The target was a RICIN domain-containing protein from an unclassified Symploca.

Target sequence: MSKAIGYNPDFNDYVHIWNLDPPNPHAGYQGHLWILVKQEDGTYLIETYDKDFAYKEHLYLEAPAKPGNAGYPRLKRRSESELQSWVLLPVSSDPDTYAIRPKSFPEYALGLLDYNCINGAHVVAHNSWGKPKLQHYWQLVEPPTSVV

Starting minibinder sequence: QYFYIIPPFFAMLRAARRAGNARAMPRALLAYLEAMEDDEDVDPESAARQARYWYREVKRALEGGGLNEEDREALRELEREVEEFLRRMRRRRR

Computed backbone of the complex, before any changes:
Amino acid sequence: MSKAIGYNPDFNDYVHIWNLDPPNPHAGYQGHLWILVKQEDGTYLIETYDKDFAYKEHLYLEAPAKPGNAGYPRLKRRSESELQSWVLLPVSSDPDTYAIRPKSFPEYALGLLDYNCINGAHVVAHNSWGKPKLQHYWQLVEPPTSVV
Amino acid sequence: QYFYIIPPFFAMLRAARRAGNARAMPRALLAYLEAMEDDEDVDPESAARQARYWYREVKRALEGGGLNEEDREALRELEREVEEFLRRMRRRRR
């Protein structure tokens, strides 16, 4: 039942919501685990838990340069691009719940088009007109110790 | 520190399951449906498809825990509300 943002390097370089049980199909790569790396300006990098097999480096979520109504963030190697910088905005009284805004496009937030929570739905940088809605609210949850 | 990043509806369902009462998951679903209905940009057909899908999932989750009478009553009420939502979505398409 539960789903989370996931990256499957065998599938594509986009992010989707995937079932946690059973997990996404790439065994041996923890595609649902993310590290939020705080930068000096208060923004965050969204870093993969595992290193990419080819590059031997962690990858970083990068906003599309021209997102339109909804753009498709991709996993990329670390760069100096501000497209890799994200703002976490508390949006409810519930702890650890945030809108996740690309620094480069303050009117946008990570979300699900049409509130689509079905397995495999794309996570998009969606034009929320600066006013995130329920489809843009994400909860950060620590994994069970057995996962790490 | 590492995190799962949980989508909105599943964050609501997770909170509802921790609350431990029969109305919490149905209430979370109905709040999610209301959010879709209030958003003029949402395609009514997409909203209807998701309502049917998530009703089955909430029902399955409650049934998986063994249904008492409170759970059954909550499911019957949820079904009625989802059917009414579906009727409203059909009217919007026309």

All structures and binding effects described here were computed, and none was measured.

The I5S/M36L mutant was predicted to perform far worse than the starting design, which remained the baseline. Binder Ile5, in the N-terminal strand, had packed against target Ile5, Trp34, Trp138 and Leu140. Serine kept the backbone pairing with target Ile5 but lost the rest of this hydrophobic patch. In the second helix, Leu36 met target Tyr115 as methionine had, so the small, polar serine was the likelier cause.

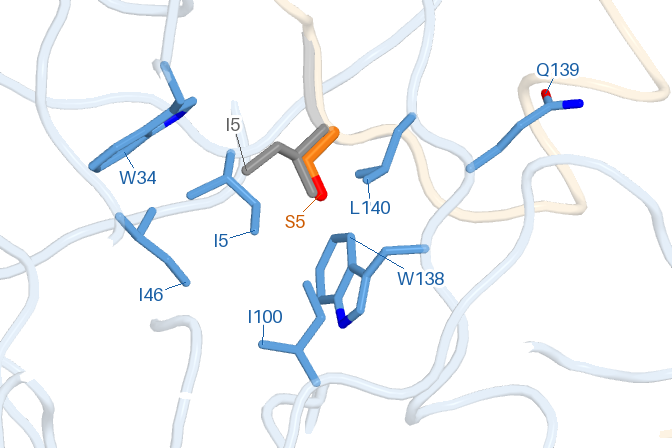
I5S beside target Ile5, Trp34, Trp138 and Leu140, with the old side chain gray, the new one orange and target residues blue. Throughout, dashed lines are the polar contacts of just the one model drawn; a bond that most other predictions lack is treated as absent in the text.

The model indicated that Q1N/Q50W weakened the interface. Gln50, in the binder's third helix, had hydrogen-bonded to the backbone of target Asp114, Asn116 and Cys117. Tryptophan packed along this loop but kept only the bond to Asp114, and binder Tyr32 lost its bond to target Tyr115, suggesting that the bulky ring disturbed the fit. The terminal Asn1 gained a hydrogen bond to target Glu142.

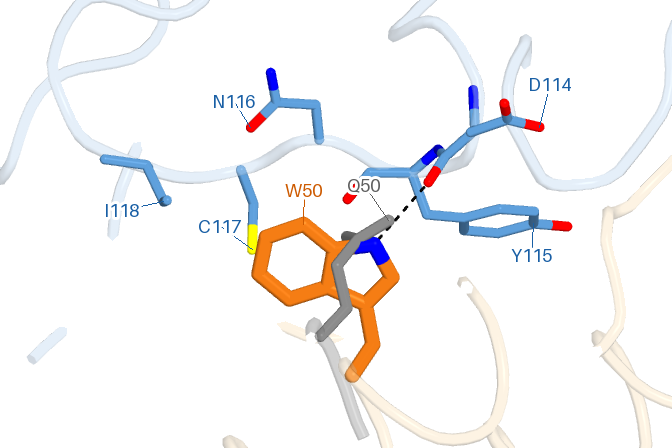
Q50W beside the target segment from Asp114 to Ile118.

Taken together, I5M, P7A, R14I and Y32F appeared to strongly disfavor predicted binding. Met5 and Ala7 both lost contact with target Trp138, and Ile14, in the first helix, lost target Val141. Lacking the tyrosine hydroxyl, Phe32 made no hydrogen bond to the backbone of target Tyr115, and it also withdrew from Cys117 and Leu134. These losses could not be weighed separately.

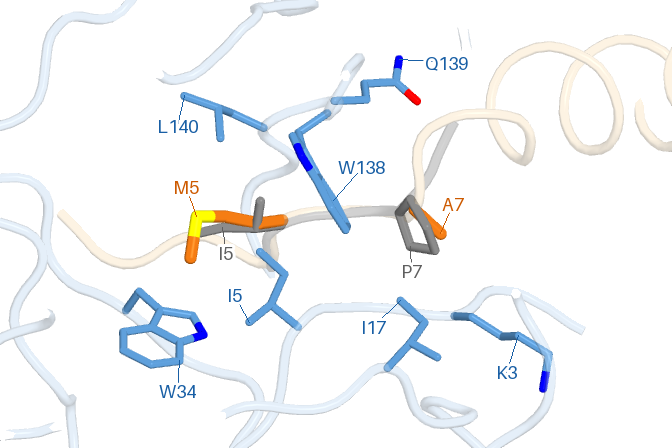
I5M and P7A with target Lys3, Ile17, Trp34 and Trp138.

In the F9M/V42L mutant, computed binding was diminished. Phe9, in the first helix, had rested on target Cys117, whereas methionine found no stable partner. Leu42 retained valine's contacts with target Asp114 and Tyr115, but binder Asp39 and Gln50 lost hydrogen bonds to that same pair. The larger leucine may have shifted the binder loop in which it sat.

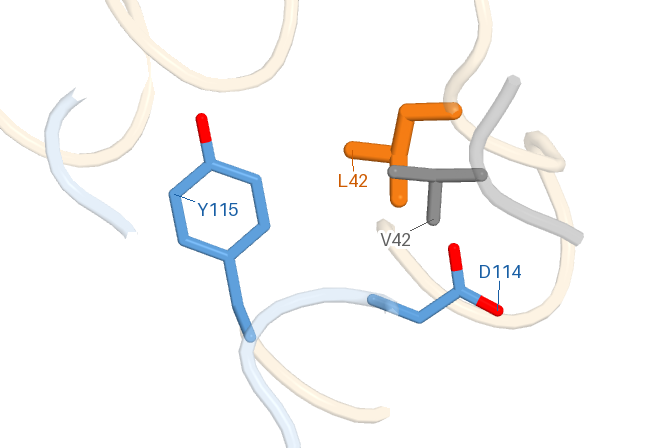
V42L with target Asp114 and Tyr115.

For D41L/S46E, the prediction was essentially no change in binding, and the baseline was kept. In the binder loop, Asp41 had only grazed target Asp114, while leucine reached target His126. Glu46, in the third helix, lay against target Asp114 as serine had. Binder Asp39 lost its salt bridge to target Lys133, so gains and losses may have cancelled.

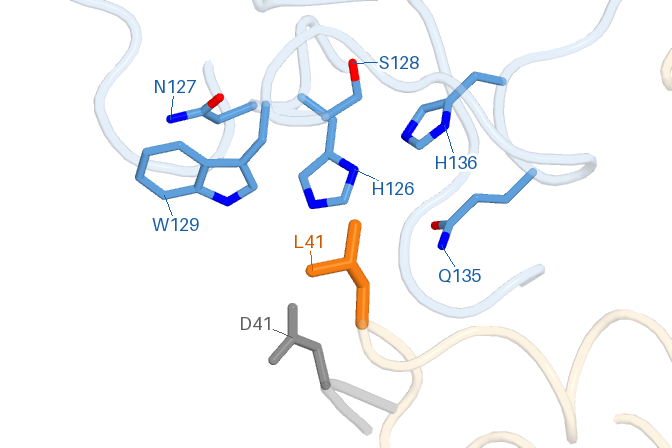
D41L near target His126, Asn127 and Trp129.

The main finding for A11D/D39I was that it greatly weakened the modelled interaction. No reliable bound arrangement emerged, so new contacts could not be read. In the baseline, Ala11 of the first helix touched target Gln139, and loop residue Asp39 formed a hydrogen bond with target Tyr115 and a salt bridge with Lys133. Isoleucine could supply neither bond, and a charge at position 11 may have been costly to bury.

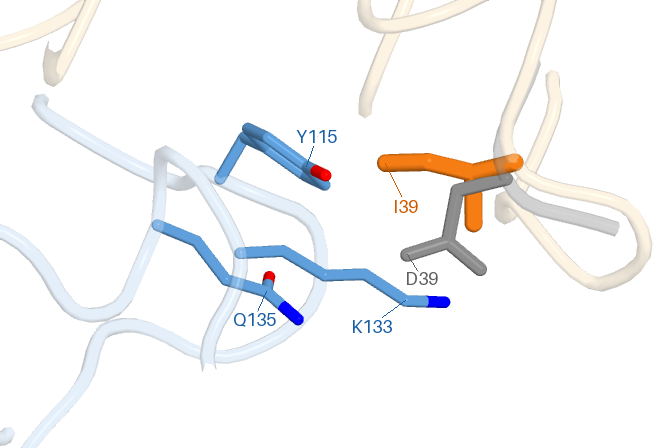
D39I, laid onto the earlier design's pose, with target Tyr115 and Lys133.

When assessed, Y2R/P7N/P8S/A35E underperformed the baseline in predicted binding. Arg2 exchanged packing against target Ile35 for hydrogen bonds to the backbone of Val147 and Val148. Asn7, Ser8 and Glu35 also bonded to the target backbone, but Ser8, at the start of the first helix, lost proline's contacts with target Leu134, Gln135 and Trp138. The added polar bonds apparently did not repay the lost packing.

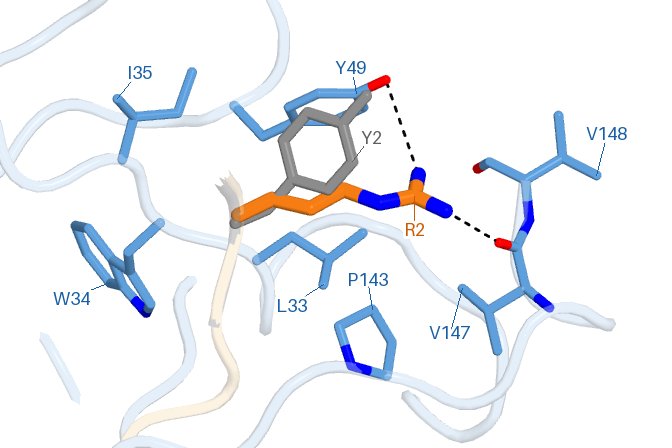
Y2R with target Ile35, Tyr49, Pro143, Val147 and Val148.

According to the model, Y4V/D41R/Q50N/W54I strengthened the interface, and this mutant became the baseline. Val4 kept the strand's backbone bond to target Val141 and its contact with Leu20, while giving up His32, Leu33 and Pro143. Arg41 reached a new patch, hydrogen-bonding to target Asn69 and the Asn127 backbone and lying against Trp129. Asn50 bonded only to the backbone of target Asp114, Ile54 replaced tryptophan against target Cys117, and neighbouring binder Tyr53 gained contacts with target Lys3 and Cys117. Smaller side chains may have let the third helix settle better, although no substitution was isolated.

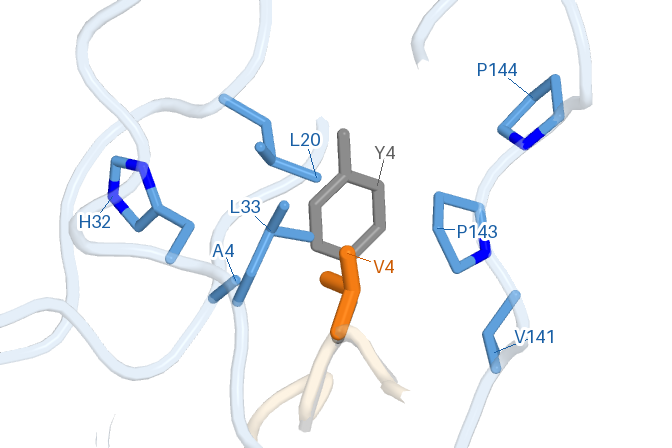
Y4V with target Leu20, His32, Leu33, Val141 and Pro143.

As a pair, F9M and D43E appeared neutral for predicted binding and were not retained. Met9 this time preserved the contact with target Cys117, and loop residue 43 stayed at the fringe of target Asp114 with either acid. This tolerance hinted that V42L had caused the earlier F9M/V42L decline, though the backgrounds differed.

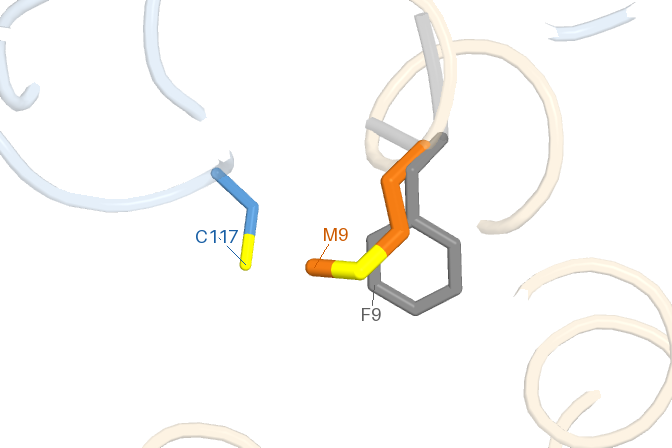
F9M with target Cys117.

In the F9Y/A35V/N50I/E57A mutant, expected binding was sharply diminished, and the binder could not be placed with confidence. Previously, Phe9 had touched target Cys117, Ala35 had fitted against target Tyr115 and Leu134, and Glu57 had only brushed the target's N-terminus. Isoleucine lacked the amide of Asn50, which had bonded to the backbone of target Asp114. That loss, or crowding by a branched valine in the second helix, was a possible cause.

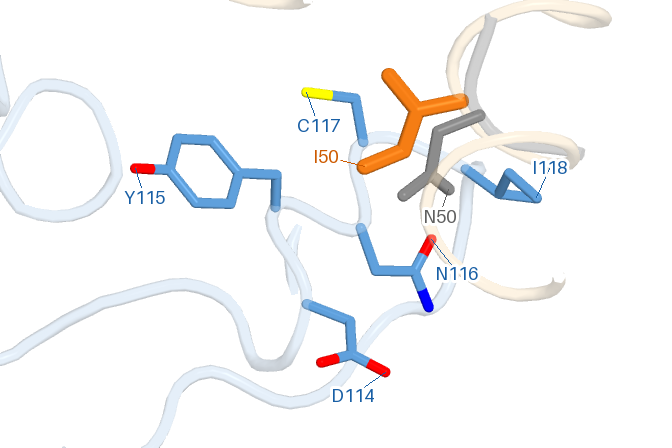
N50I, laid onto the earlier design's pose, beside target Asp114 through Ile118.

For P7N/R41D, the prediction was enhanced binding, and both substitutions were carried forward. Pro7, between the strand and first helix, had contacted target Lys3, Ile17 and Trp138. Asparagine kept Trp138 and hydrogen-bonded to the backbone of target Leu134 and Tyr137, a role suited to its amide. Restoring Asp41 removed the arginine's contacts with target Asn69, Asn127 and Trp129, which were therefore apparently dispensable. Asn7 offered a plausible explanation, but it was never tested alone and had earlier appeared in a poorer mutant that also lacked Pro8.

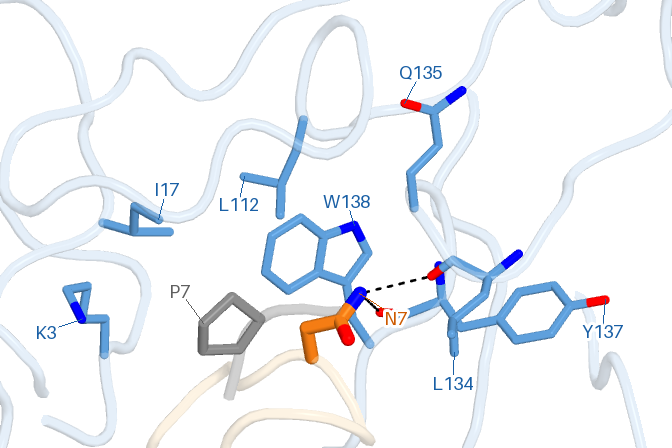
P7N with target Lys3, Ile17, Leu134, Tyr137 and Trp138.

The result for I6Y/N7V/F10Y/R14Y was a much weaker computed interaction. Tyr6 kept the strand pairing with target Gln139 and packed more widely, but Val7 lost asparagine's hydrogen bonds to target Leu134 and Tyr137. In the first helix, Tyr10 lost phenylalanine's contacts with target Ile17 and Cys117, perhaps because a hydroxyl suited that nonpolar site poorly. Tyr14 made no lasting contact, whereas arginine had formed a salt bridge with target Asp21.

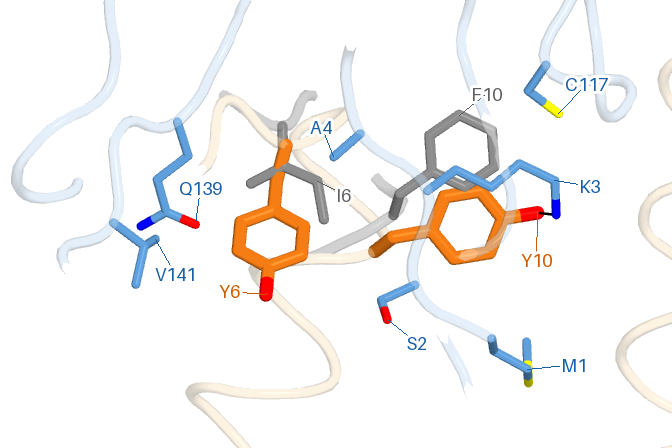
I6Y and F10Y with target Ser2, Lys3, Ala4, Cys117 and Val141.

On assessment, N7S/E57Q was predicted to underperform the baseline. The shorter Ser7 bonded to the backbone of target Lys3 instead of Leu134 and Tyr137. In the baseline's third helix, Glu57 had come to pack against target Met1 and form a salt bridge with Lys3, and neutral glutamine held neither. Either change could have accounted for the decline.

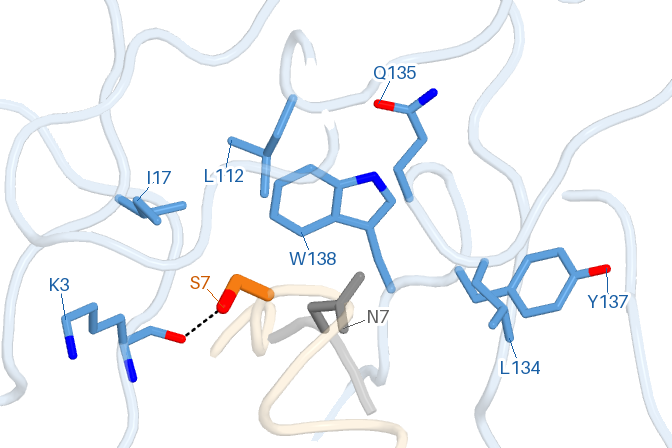
N7S with target Lys3, Ile17, Leu134, Tyr137 and Trp138.

Modelling indicated that F10M/R14Y/Y32W/A35W severely weakened the interface. Met10 retained much of phenylalanine's packing but lost target Ser2, and Tyr14 again forfeited the salt bridge to target Asp21. Both tryptophans in the second helix still touched target Tyr115, with Trp32 keeping the bond to its backbone. The largely preserved contacts did not fully explain so large a drop.

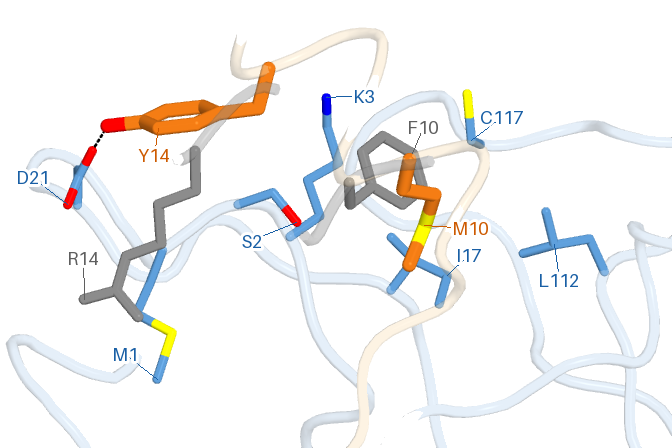
F10M and R14Y with target Ser2, Lys3, Ile17, Asp21 and Cys117.

In combination, F3L, Y32V, D41Y and Y53L appeared to heavily disfavor modelled binding, and no dependable complex was obtained. In the baseline, strand residue Phe3 lay against target Leu36, Leu140 and Glu142, Tyr32 and Tyr53 bonded to the backbone of target Tyr115 and Asn119, respectively, and Asp41 was peripheral. Replacing the aromatic residues with smaller aliphatic ones probably sacrificed both packing and hydrogen bonding.

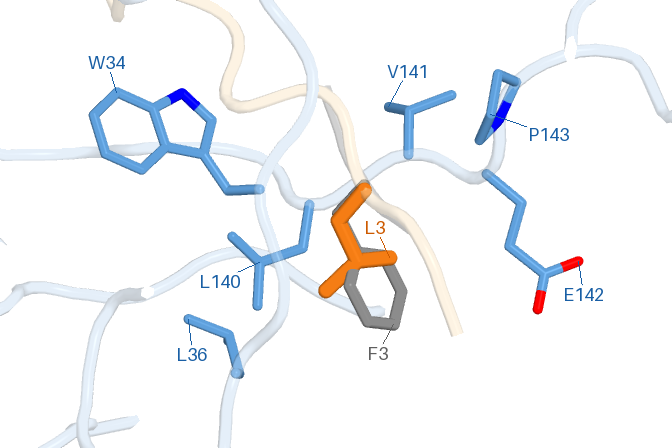
F3L with target Trp34, Leu36, Leu140 and Glu142.

In the D41R/V42A mutant, predicted binding was greatly diminished. Arg41 regained target Asn127 and Trp129, while Ala42 kept target Tyr115 but lost Asp114. Farther away, binder Arg14 lost its salt bridge to target Asp21. Because Arg41 had been accommodated in an earlier baseline, trimming Val42 was the stronger suspect, although the arginine may have contributed.

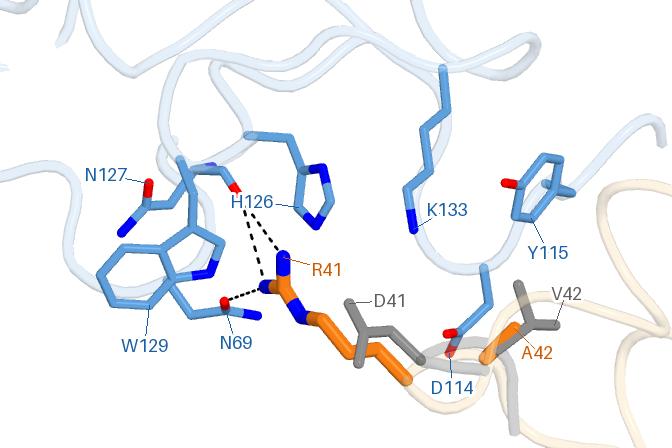
D41R and V42A with target Asp114, Tyr115, Asn127 and Trp129.

For F3K/I6Y/F10G/Y32I, the prediction was much reduced binding. Binder Lys3 and Tyr6 maintained the strand's backbone bonds, though the lysine lost contact with target Glu142. Gly10 gave up all of phenylalanine's packing against target Ser2, Lys3, Ile17 and Cys117, and may also have destabilized the helix. Ile32 touched target Leu134 but no longer Tyr115. Strand pairing alone thus seemed insufficient.

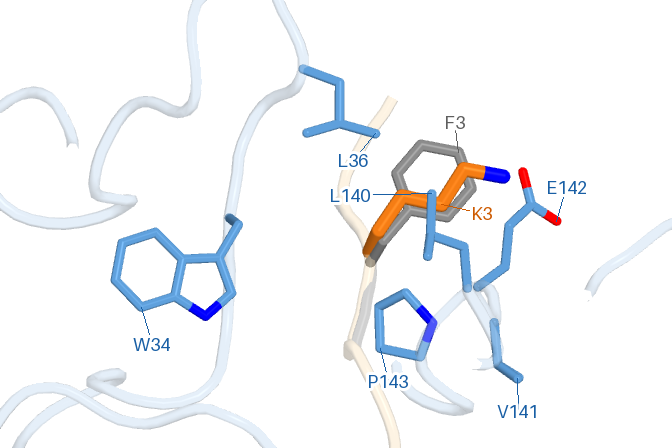
F3K with target Trp34, Leu36, Leu140 and Glu142.

The best design overall was the baseline established by P7N/R41D. It differed from the start by Y4V, P7N, Q50N and W54I and was predicted to bind far better, with a confidently modelled interface.

Final sequence: QYFVIINPFFAMLRAARRAGNARAMPRALLAYLEAMEDDEDVDPESAARNARYIYREVKRALEGGGLNEEDREALRELEREVEEFLRRMRRRRR

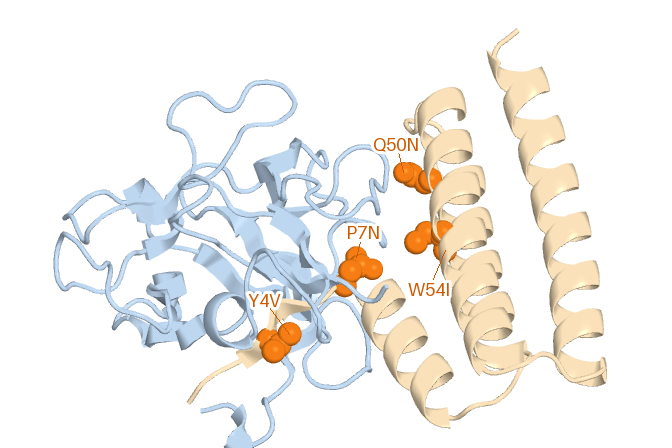
The final complex, with the target pale blue, the binder pale orange and side chains that differ from the start as orange spheres.

Although substitutions were always made in groups, the predictions favored a binder that held two regions of the target. At the first, a strand paired with the backbone of target Ile5, Trp34, Gln139 and Val141 and presented hydrophobic Phe3 and Ile5, with valine sufficient at position 4. It was followed by an amide at position 7 to bond the target backbone, Pro8 and Phe10 for packing, and Arg14 opposite target Asp21.

At the second, the target loop from Asp114 to Asn119 was best served by binder Tyr32 and Tyr53, a small Ala35, Val42, and the compact Asn50 and Ile54. Acidic Asp39 and Glu57 complemented target Lys133 and Lys3 nearby, while position 41 accepted varied side chains. The predictions argued against shrinking the hydrophobic anchors, replacing the aromatics at positions 3, 10 and 32, removing salt-bridge partners, or placing a bulky or nonpolar residue at position 50.